Mutating an antibody Fv against an Azospirillum excisionase

The Fv covered a mostly helical surface of the excisionase, together with a loop near its N-terminus. The patch combined charged and greasy side chains with exposed backbone. All structures and outcomes here were computed, with binding judged from predicted interfaces and never measured.

Target sequence: MHSQSHPICVTIKDAVKMIGVGNTKFHELLNSGEIEAVKSGRQTLVLTSSLHKYVENLPRRPIKG

Starting Fv: VH: QVQLVQSGAEVKKPGSSVKVSCKASGGTIRYGNVSWVRQAPGQGLEWMGWINPEFRTTNYAQKFQGRVIITADESSNTAYMELNSLKSEDTAVYYCAKNDLVIVSSFVAKLNDYPEIWGQGTMVTVSS VL: DIVLTQTPLSLPVSLGDQASISCRSSQSLVDSDGDNYLHWYLQKPGQSPKLLIYKASNRESGVPDRFSGSGSGTDFTLKISRVEAEDLGVYFCSQTADPLTITFGAGTKLELK

The two are predicted to dock like this:
């Protein structure tokens, strides 16, 4: 069954591949708080809701009226 | 059980553009990445780029940066690849291929980053 | 960019032979999780590529156990213990260790002598 759920968290490695930024840029976004992560034991897990907020806030080309 | 069905063969002139579609059935296109991979006649496989439809984010191979546009439309469950400024060396079969985002616990998912499901391919012929 | 070099480019066999195909990477394909992000595909004549082996040694569902993958780091091998007619075609290795790209080897054509 393909999951239709909306997972809460992914690893940093997976998040990088999902939003298409390099490791250096991704760690800058974590450090600035633009992307949020939590600890689960020794693992750092990225909140997918923060990936959505980051992408939604990217600059866009103005739409002519 | 996701299946990918691509649009039909195209014949194009140099300098024009082509847009190939890749429709998913048996599951949503939203999760995981959709890659585009081409194969010139008698040649190997060449990755062009991918899109993550959930985030609408793309990444392109350097060779195609500036000429390729990969998009997705969740409402039609379809990904697209547009290649501009076509040349004869762009004659190839173009494949879409999808990997999956898999739930591994109640709040963690894992990206299987290797394409598993491939479309049937779309022949694009560029000739004068 | 990670370059994958396959050898041989053509591998003539008789049915029932063992076949061995090499893939060498310009960079290590081991990630911090200990897994090797090297995969094998078979493209039969007139067909789309089909995943055989993922992460160096894991057979995809439905793939016969005469196919086995091995190797780590930069050197990887695909073996077919007894070649059958349905195994003929072009074999590609592929890497997903690079965070932003996928690359393929040039392919190895497995064909009858």
């Amino acid at each position: 069954m393909h999951s239709q759920s909306h997972p809460i968290c992914v690893t940093i490695k997976d998040a990088v591949k999902m939003i298409g930024v390099g490791n250096t840029k991704f760690h800058e976004l974590l450090n600035s708080g633009e992307i949020e992560a939590v600890k689960s034991g020794r693992q750092t897990l990225v909140l997918t809701s923060s990936l959505h907020k980051y992408v939604e806030n990217l600059p866009r080309r103005p739409i002519k009226g | 059980q996701v299946q990918l069905v691509q649009s039909g063969a195209e014949v194009k002139k140099p300098g024009s553009s082509v847009k190939v579609s890749c429709k998913a059935s048996g599951g949503t296109i939203r999760y995981g990445n959709v890659s585009w991979v081409r194969q010139a006649p008698g040649q190997g496989l060449e990755w062009m780029g991918w899109i993550n439809p959930e985030f609408r984010t793309t990444n392109y191979a350097q060779k195609f940066q500036g000429r390729v546009i990969i998009t997705a439309d969740e409402s039609s469950n379809t990904a697209y690849m547009e290649l501009n400024s076509l040349k004869s060396e762009d004659t190839a079969v173009y494949y879409c291929a999808k990997n999956d985002l898999v739930i591994v616990s109640s709040f963690v998912a894992k990206l299987n980053d290797y394409p598993e499901i491939w479309g049937q391919g779309t022949m694009v012929t560029v000739s004068s | 960019d990670i370059v994958l070099t396959q050898t041989p480019l053509s591998l003539p066999v008789s049915l029932g032979d063992q076949a061995s195909i090499s893939c060498r990477s310009s960079q290590s394909l081991v990630d911090s999780d200990g897994d090797n992000y090297l995969h094998w595909y078979l493209q039969k004549p007139g067909q789309s590529p089909k995943l055989l082996i993922y992460k160096a040694s894991n057979r995809e569902s439905g793939v016969p156990d005469r196919f086995s993958g091995s190797g780590s780091g930069t050197d990887f091998t695909l073996k077919i213990s007894r070649v059958e007619a349905e195994d003929l075609g072009v074999y590609f290795c592929s890497q997903t260790a690079d965070p932003l790209t996928i690359t393929f080897g040039a392919g190895t054509k497995l064909e009858l002598k």

Numbering is sequential along each chain. Binder residues are labelled VH or VL, and all others belong to the target.

In the starting model, CDR-H3 ran along the Pro7 to Cys9 loop and reached Asp14 and Lys17. CDR-H2 lay against Met18, Ile19 and the helix carrying Leu51, His52 and Val55, while VL met Lys13, Lys17, Gly20 and Val21. Each variant was built on and compared with the working design, the best up to that point, beginning with the starting Fv.

1. VL Y37W enlarged a CDR-L1 tyrosine that packed against Lys13. The variant ranked far worse. No reliable pose emerged, so new contacts could not be read, but the larger indole may have been hard to fit beside the lysine.

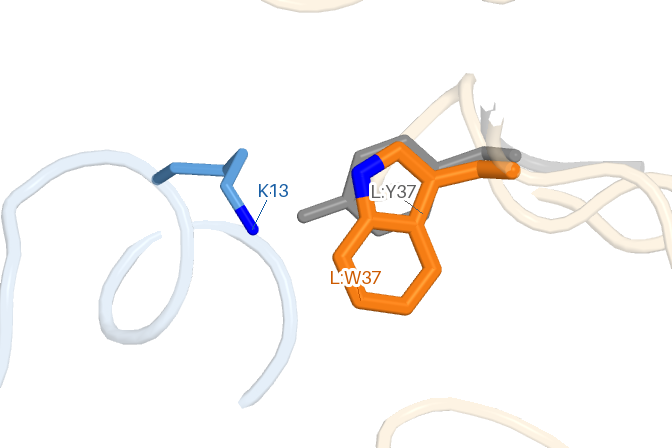
VL Y37W near Lys13, laid onto the earlier design's pose, with the old side chain gray, the new one orange and target residues blue. Dashes in these pictures mark polar contacts in a single prediction; the text follows the consensus of the predictions, so the two can differ.

2. VH E54F replaced a CDR-H2 glutamate that both touched and hydrogen-bonded to His52. The modelled interaction got weaker. The ring still lay against His52 but could not form that bond, and Val55 passed from VH Phe55 to VH Thr57. The polar pairing was probably worth more than the added hydrophobic surface.

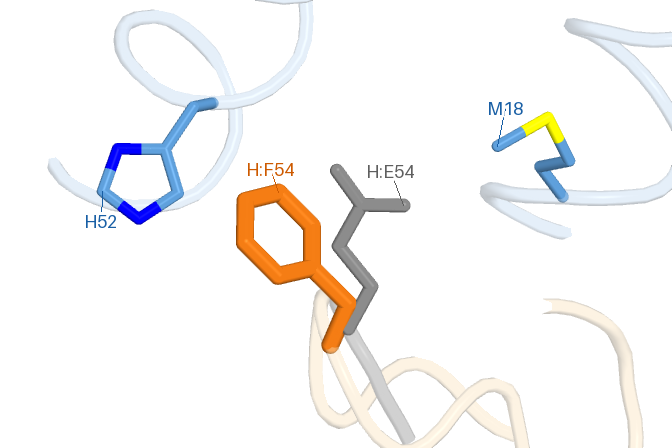
VH E54F with target Met18 and His52.

3. VH L101I + A109V altered two CDR-H3 residues. The leucine rested on Met18, and the alanine touched Pro7 while pairing backbone to backbone with Cys9. This variant ranked worse. VH Ile101 had no persistent contact, and VH Val109 kept the Cys9 bond but moved to Ile8. VH Phe55 also lost Val55, and VH Leu111 lost Lys17. Branching near the backbone may have unsettled the loop, though either mutation could have been responsible.

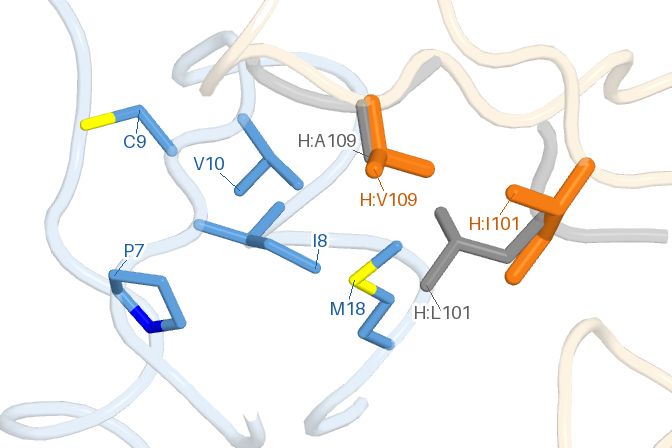
VH L101I + A109V with target Pro7, Ile8, Cys9, Val10 and Met18.

4. VH L111F changed a CDR-H3 leucine that lay across Asp14 and Lys17 and hydrogen-bonded to Asp14 through its backbone. The modelled interaction weakened. Phenylalanine kept those contacts and added Met18, but VH Trp50 shifted from Lys17 to Gly20. The ring perhaps disturbed a fit that suited leucine.

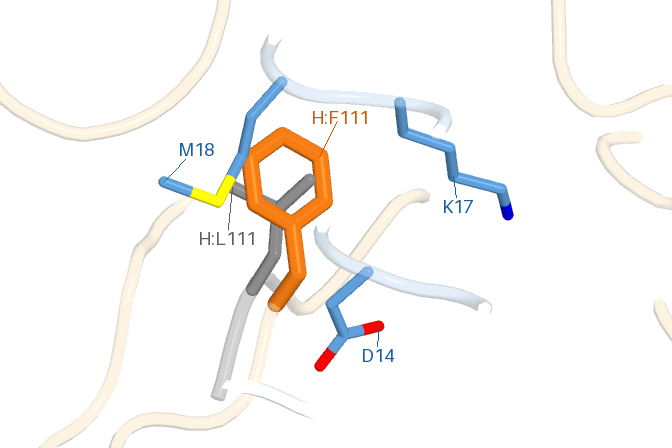
VH L111F with target Asp14, Lys17 and Met18.

5. VH I103W put tryptophan in place of a CDR-H3 isoleucine that sat against Pro7. It ranked below the working design. The indole reached His6 as well as Pro7, and VL Pro99 picked up Val16. These gains did not explain the decline.

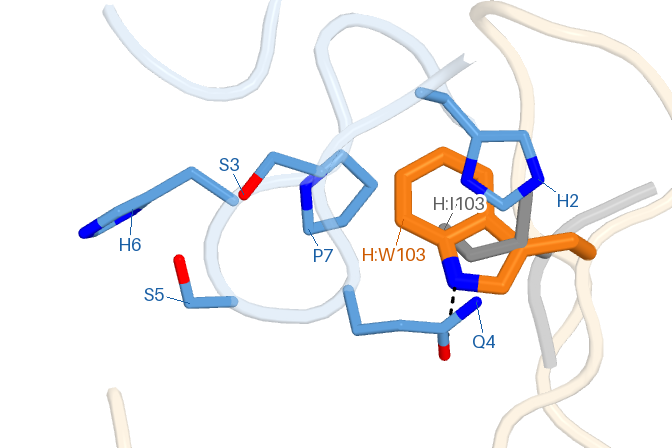
VH I103W beside the target stretch from His2 to Pro7.

6. VH F107S removed a CDR-H3 ring that packed on Ile8, at a position whose backbone bonded to that of Cys9. The ranking was essentially unchanged. Serine kept both contacts and added a backbone hydrogen bond with Ile8. This position seemed to work mainly through its main chain.

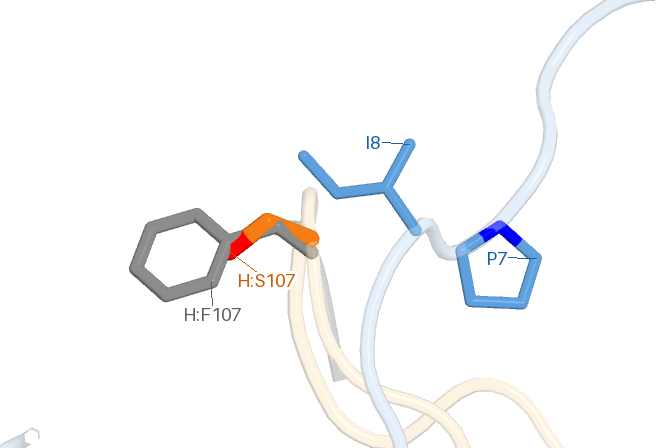
VH F107S with target Pro7 and Ile8.

7. VH R30K exchanged one positive residue for another in CDR-H1, where the arginine only grazed His52. The modelled interaction held about level. Lysine made no lasting contact, suggesting that the arginine's glancing one had contributed little.

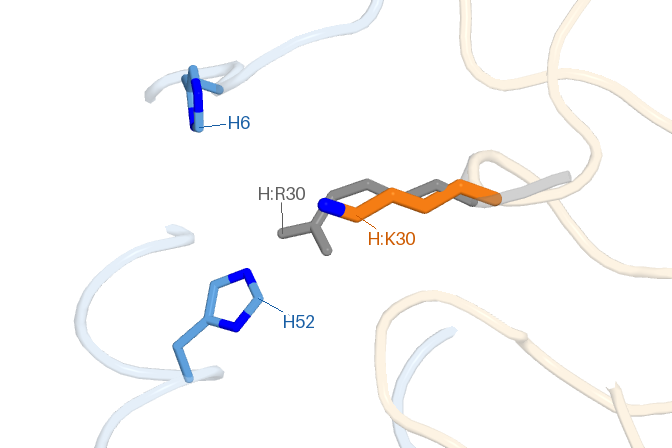
VH R30K with target His6 and His52.

8. VH F55I shrank the CDR-H2 residue that nestled among Met18, Ile19, Leu51, His52 and Val55. The variant ranked worse. Isoleucine retained Met18, His52 and Val55 but lost Ile19 and Leu51, and new contacts from VH Tyr31 and VH Trp50 did not compensate. The broad ring probably filled this largely hydrophobic site better.

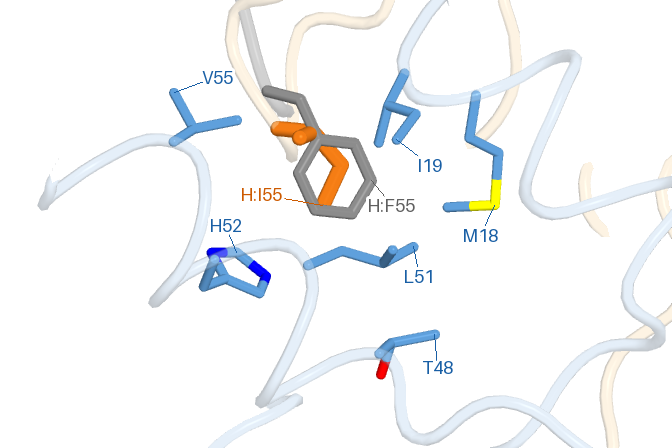
VH F55I with target Met18, Ile19, Thr48, Leu51, His52 and Val55.

9. VH L101I + VL T96I changed the leucine on Met18 along with a CDR-L3 threonine whose backbone hydrogen-bonded to Lys17. The modelled interaction became far weaker, and the complex could not be placed with confidence. Both variants containing VH L101I had now declined, which made it a suspect, but neither had tested it alone.

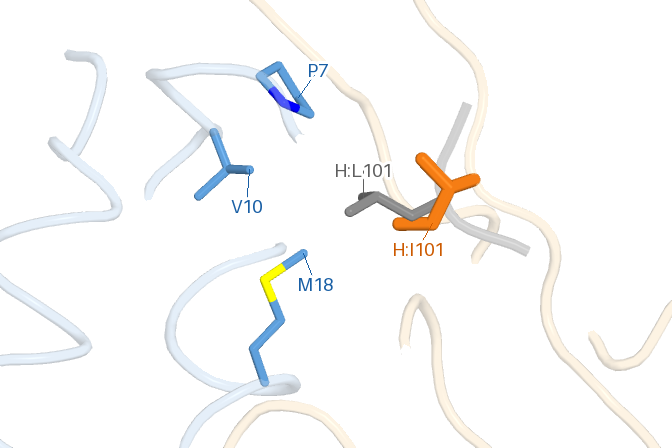
VH L101I with target Pro7, Val10 and Met18.

10. VH D100P + VL L100P introduced proline into both CDR3 loops. The aspartate had no regular target contact, whereas the leucine covered Gly20 and Val21. The pair ranked far worse and gave no trustworthy pose. Proline restricts the backbone and removes its amide hydrogen, so either loop might have been distorted.

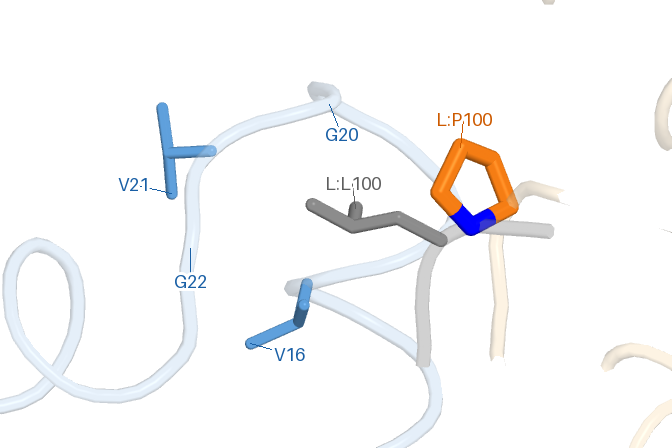
VL L100P with target Val16, Gly20, Val21 and Gly22.

11. VL Y37L + E60F replaced the tyrosine against Lys13 and a CDR-L2 glutamate that had no sustained contact. The variant ranked better and became the working design. Neither new side chain held a steady target contact. Instead, VH Lys110 gained a salt bridge with Asp14 while approaching the like-charged Lys13, and VH Asp113 left Lys17 and came close to Asp14. The benefit may have come indirectly from this rearrangement, and could not be assigned to either mutation.

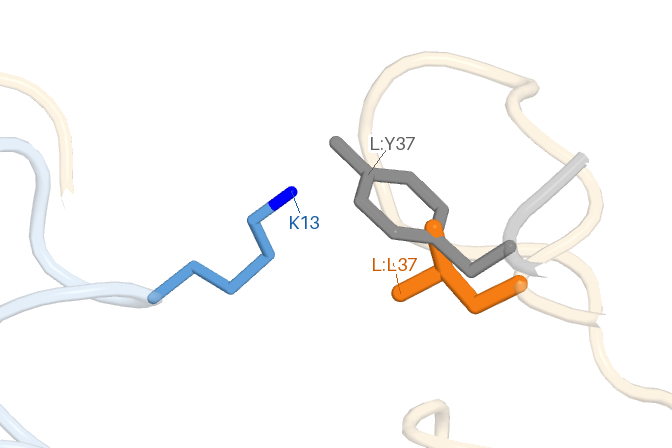
VL Y37L with target Lys13.

12. VH F55R + L111I changed the phenylalanine in the hydrophobic site around Ile19 and the leucine over Asp14 and Lys17. The modelled interaction was much weaker, with no dependable pose. Burying arginine's charge among greasy residues was a plausible cause, although the branched isoleucine could also have fitted poorly.

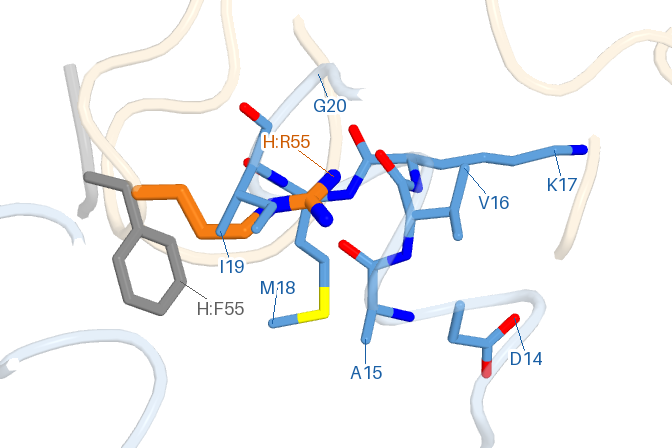
VH F55R, laid onto the earlier design's pose, beside the target stretch from Asp14 to Gly20.

13. VH N99Q added a methylene to an asparagine at the base of CDR-H3 that made no consistent target contact. The modelled interaction got stronger, and the mutation joined VL Y37L + E60F in the working design. Glutamine did not engage the target either. It may have supported the loop from within, but the contacts offered no explanation.

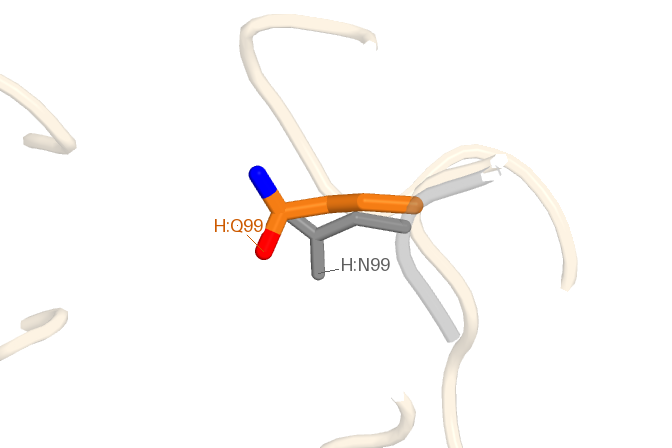
VH N99Q, with no target residue close enough to be drawn.

14. VL L100P, this time alone, replaced the CDR-L3 leucine that now spanned Gly20, Val21 and Gly22. It ranked worse. Proline let go of that loop, and VL Thr96 lost its backbone bond to Lys17. The salt bridge from VH Asp113 switched from Lys13 to Lys17, while VL Asp33 paired with Lys13. Leucine's reach, and perhaps its freer backbone, appeared to matter.

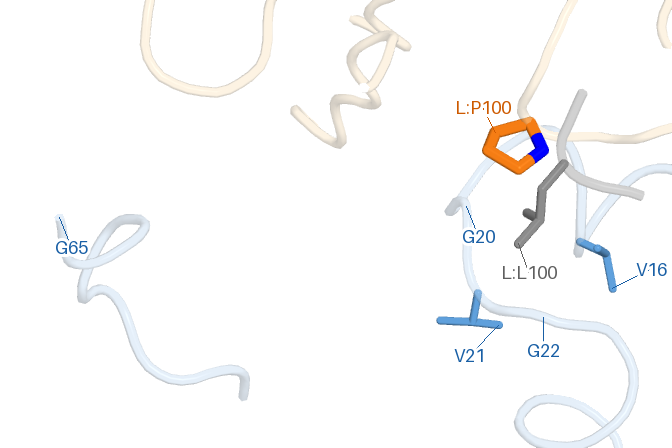
VL L100P with target Val16, Gly20, Val21, Gly22 and Gly65.

15. VH N33A trimmed a CDR-H1 asparagine that hydrogen-bonded to the backbone of Lys17. The result was a weaker modelled interaction. Alanine made no stable contact and no other contacts changed, which pointed to the lost hydrogen bond as the cost.

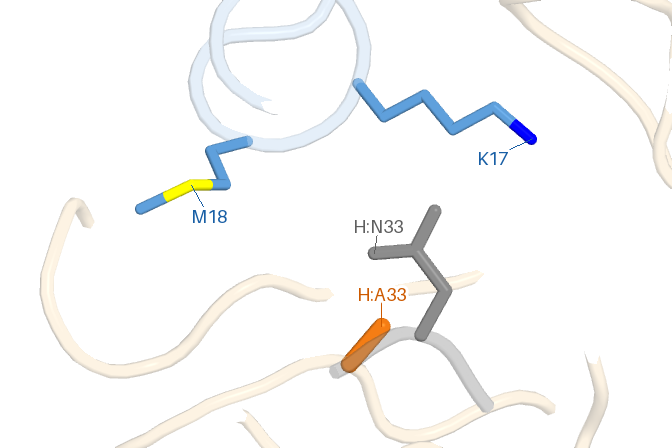
VH N33A with target Lys17 and Met18.

16. VH V108N put an amide in place of a CDR-H3 valine that lightly brushed Cys9 and Leu45. The variant ranked about the same and was not retained. Asparagine skimmed those residues and Gln43, so the position was probably too loosely engaged for its polarity to matter much.

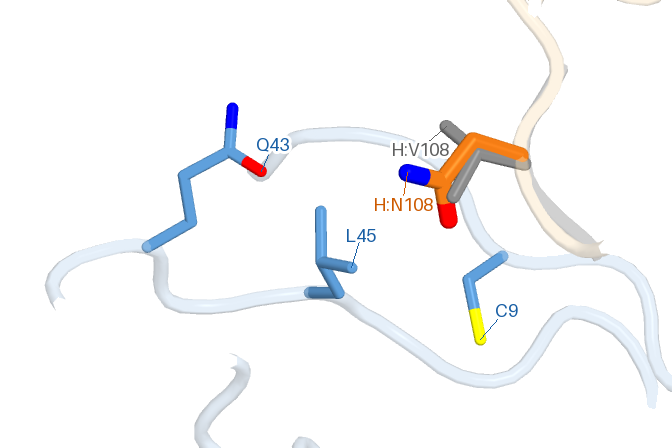
VH V108N with target Cys9, Gln43 and Leu45.

17. VH D113W + VL L37K changed two residues near Lys13. The aspartate formed a salt bridge with it while lying close to Asp14, and the leucine hardly touched it. This variant ranked far worse. VH Trp113 packed against Lys13 and Lys17 and hydrogen-bonded to Asp14, but VL Lys37 found no steady partner and VH Lys110 lost its bridge to Asp14. Removing a negative charge and adding a positive one near the target's lysines was probably unfavorable, though the two effects were not separated.

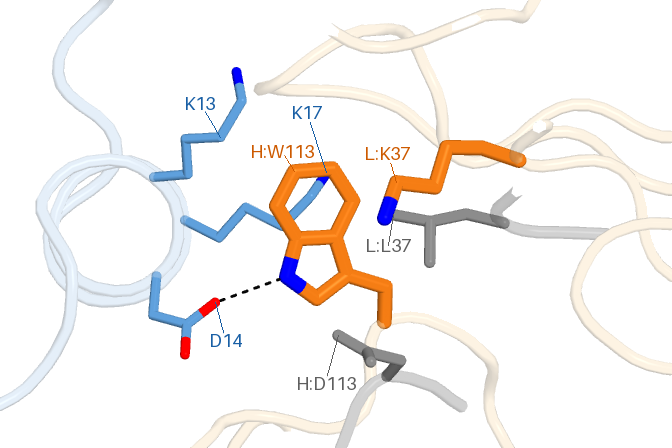
VH D113W + VL L37K with target Lys13, Asp14 and Lys17.

18. VH D113E + VL P99L lengthened the acid paired with Lys13 and replaced a CDR-L3 proline that just reached Val16, Lys17 and Asn23. The modelled interaction showed no clear change, and the working design stayed. VH Glu113 bridged both Lys13 and Lys17, and VL Leu99 packed on Lys13, Val16, Lys17 and Asn23. VL Asp31 lost its packing on Lys13, so gains and losses may have offset each other.

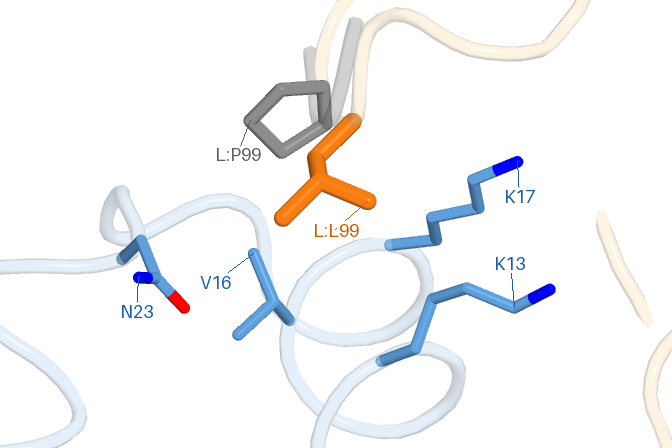
VH D113E + VL P99L with target Lys13, Val16, Lys17 and Asn23.

The best design overall was variant 13, carrying VH N99Q + VL Y37L + VL E60F. It ranked far better than the start and had a confidently predicted interface, although none of its new side chains held a steady target contact.

Final Fv: VH: QVQLVQSGAEVKKPGSSVKVSCKASGGTIRYGNVSWVRQAPGQGLEWMGWINPEFRTTNYAQKFQGRVIITADESSNTAYMELNSLKSEDTAVYYCAKQDLVIVSSFVAKLNDYPEIWGQGTMVTVSS VL: DIVLTQTPLSLPVSLGDQASISCRSSQSLVDSDGDNLLHWYLQKPGQSPKLLIYKASNRFSGVPDRFSGSGSGTDFTLKISRVEAEDLGVYFCSQTADPLTITFGAGTKLELK

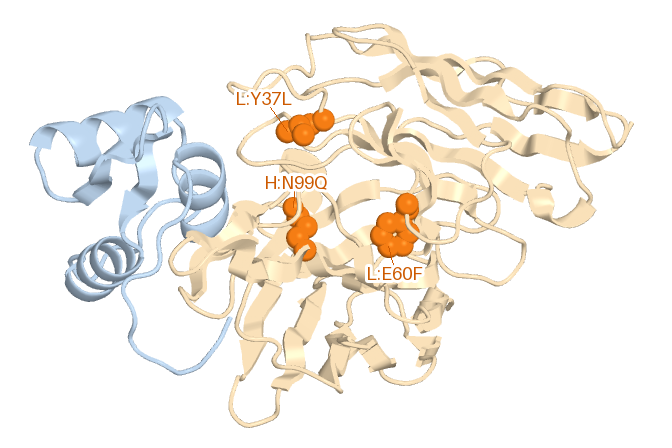
The whole final complex, with the target pale blue, the binder pale orange and the side chains that differ from the start as orange spheres.

Against this target, the predictions favored an aromatic ring at VH 55 to fill the site formed by Met18, Ile19, Leu51, His52 and Val55, with a hydrogen-bonding glutamate at VH 54 for His52. They also favored asparagine at VH 33 for the Lys17 backbone, leucine at VH 111 over Asp14 and Lys17, and leucine at VL 100 over Gly20 to Gly22. Leucine at VH 101, against Met18, looked worth keeping, though it was never changed alone.

The best model met the charged helix with complementary charges: VH Asp113 and VL Asp31 for Lys13, and VH Lys110 for Asp14. Cys9 was held through the backbones of VH 107 and VH 109. The substitutions tried at VH 30, 107 and 108 made little difference, whereas glutamine at VH 99 and the pairing of VL Leu37 with VL Phe60 seemed to help indirectly.

The predictions disfavored tryptophan at VL 37 or VH 103, phenylalanine at VH 54 or VH 111, proline at VL 100, and a smaller side chain at VH 33 or VH 55. On the less certain evidence of paired mutations, they also argued against positive charge in the hydrophobic site or near Lys13. Extra contacts alone did not assure a stronger predicted interaction.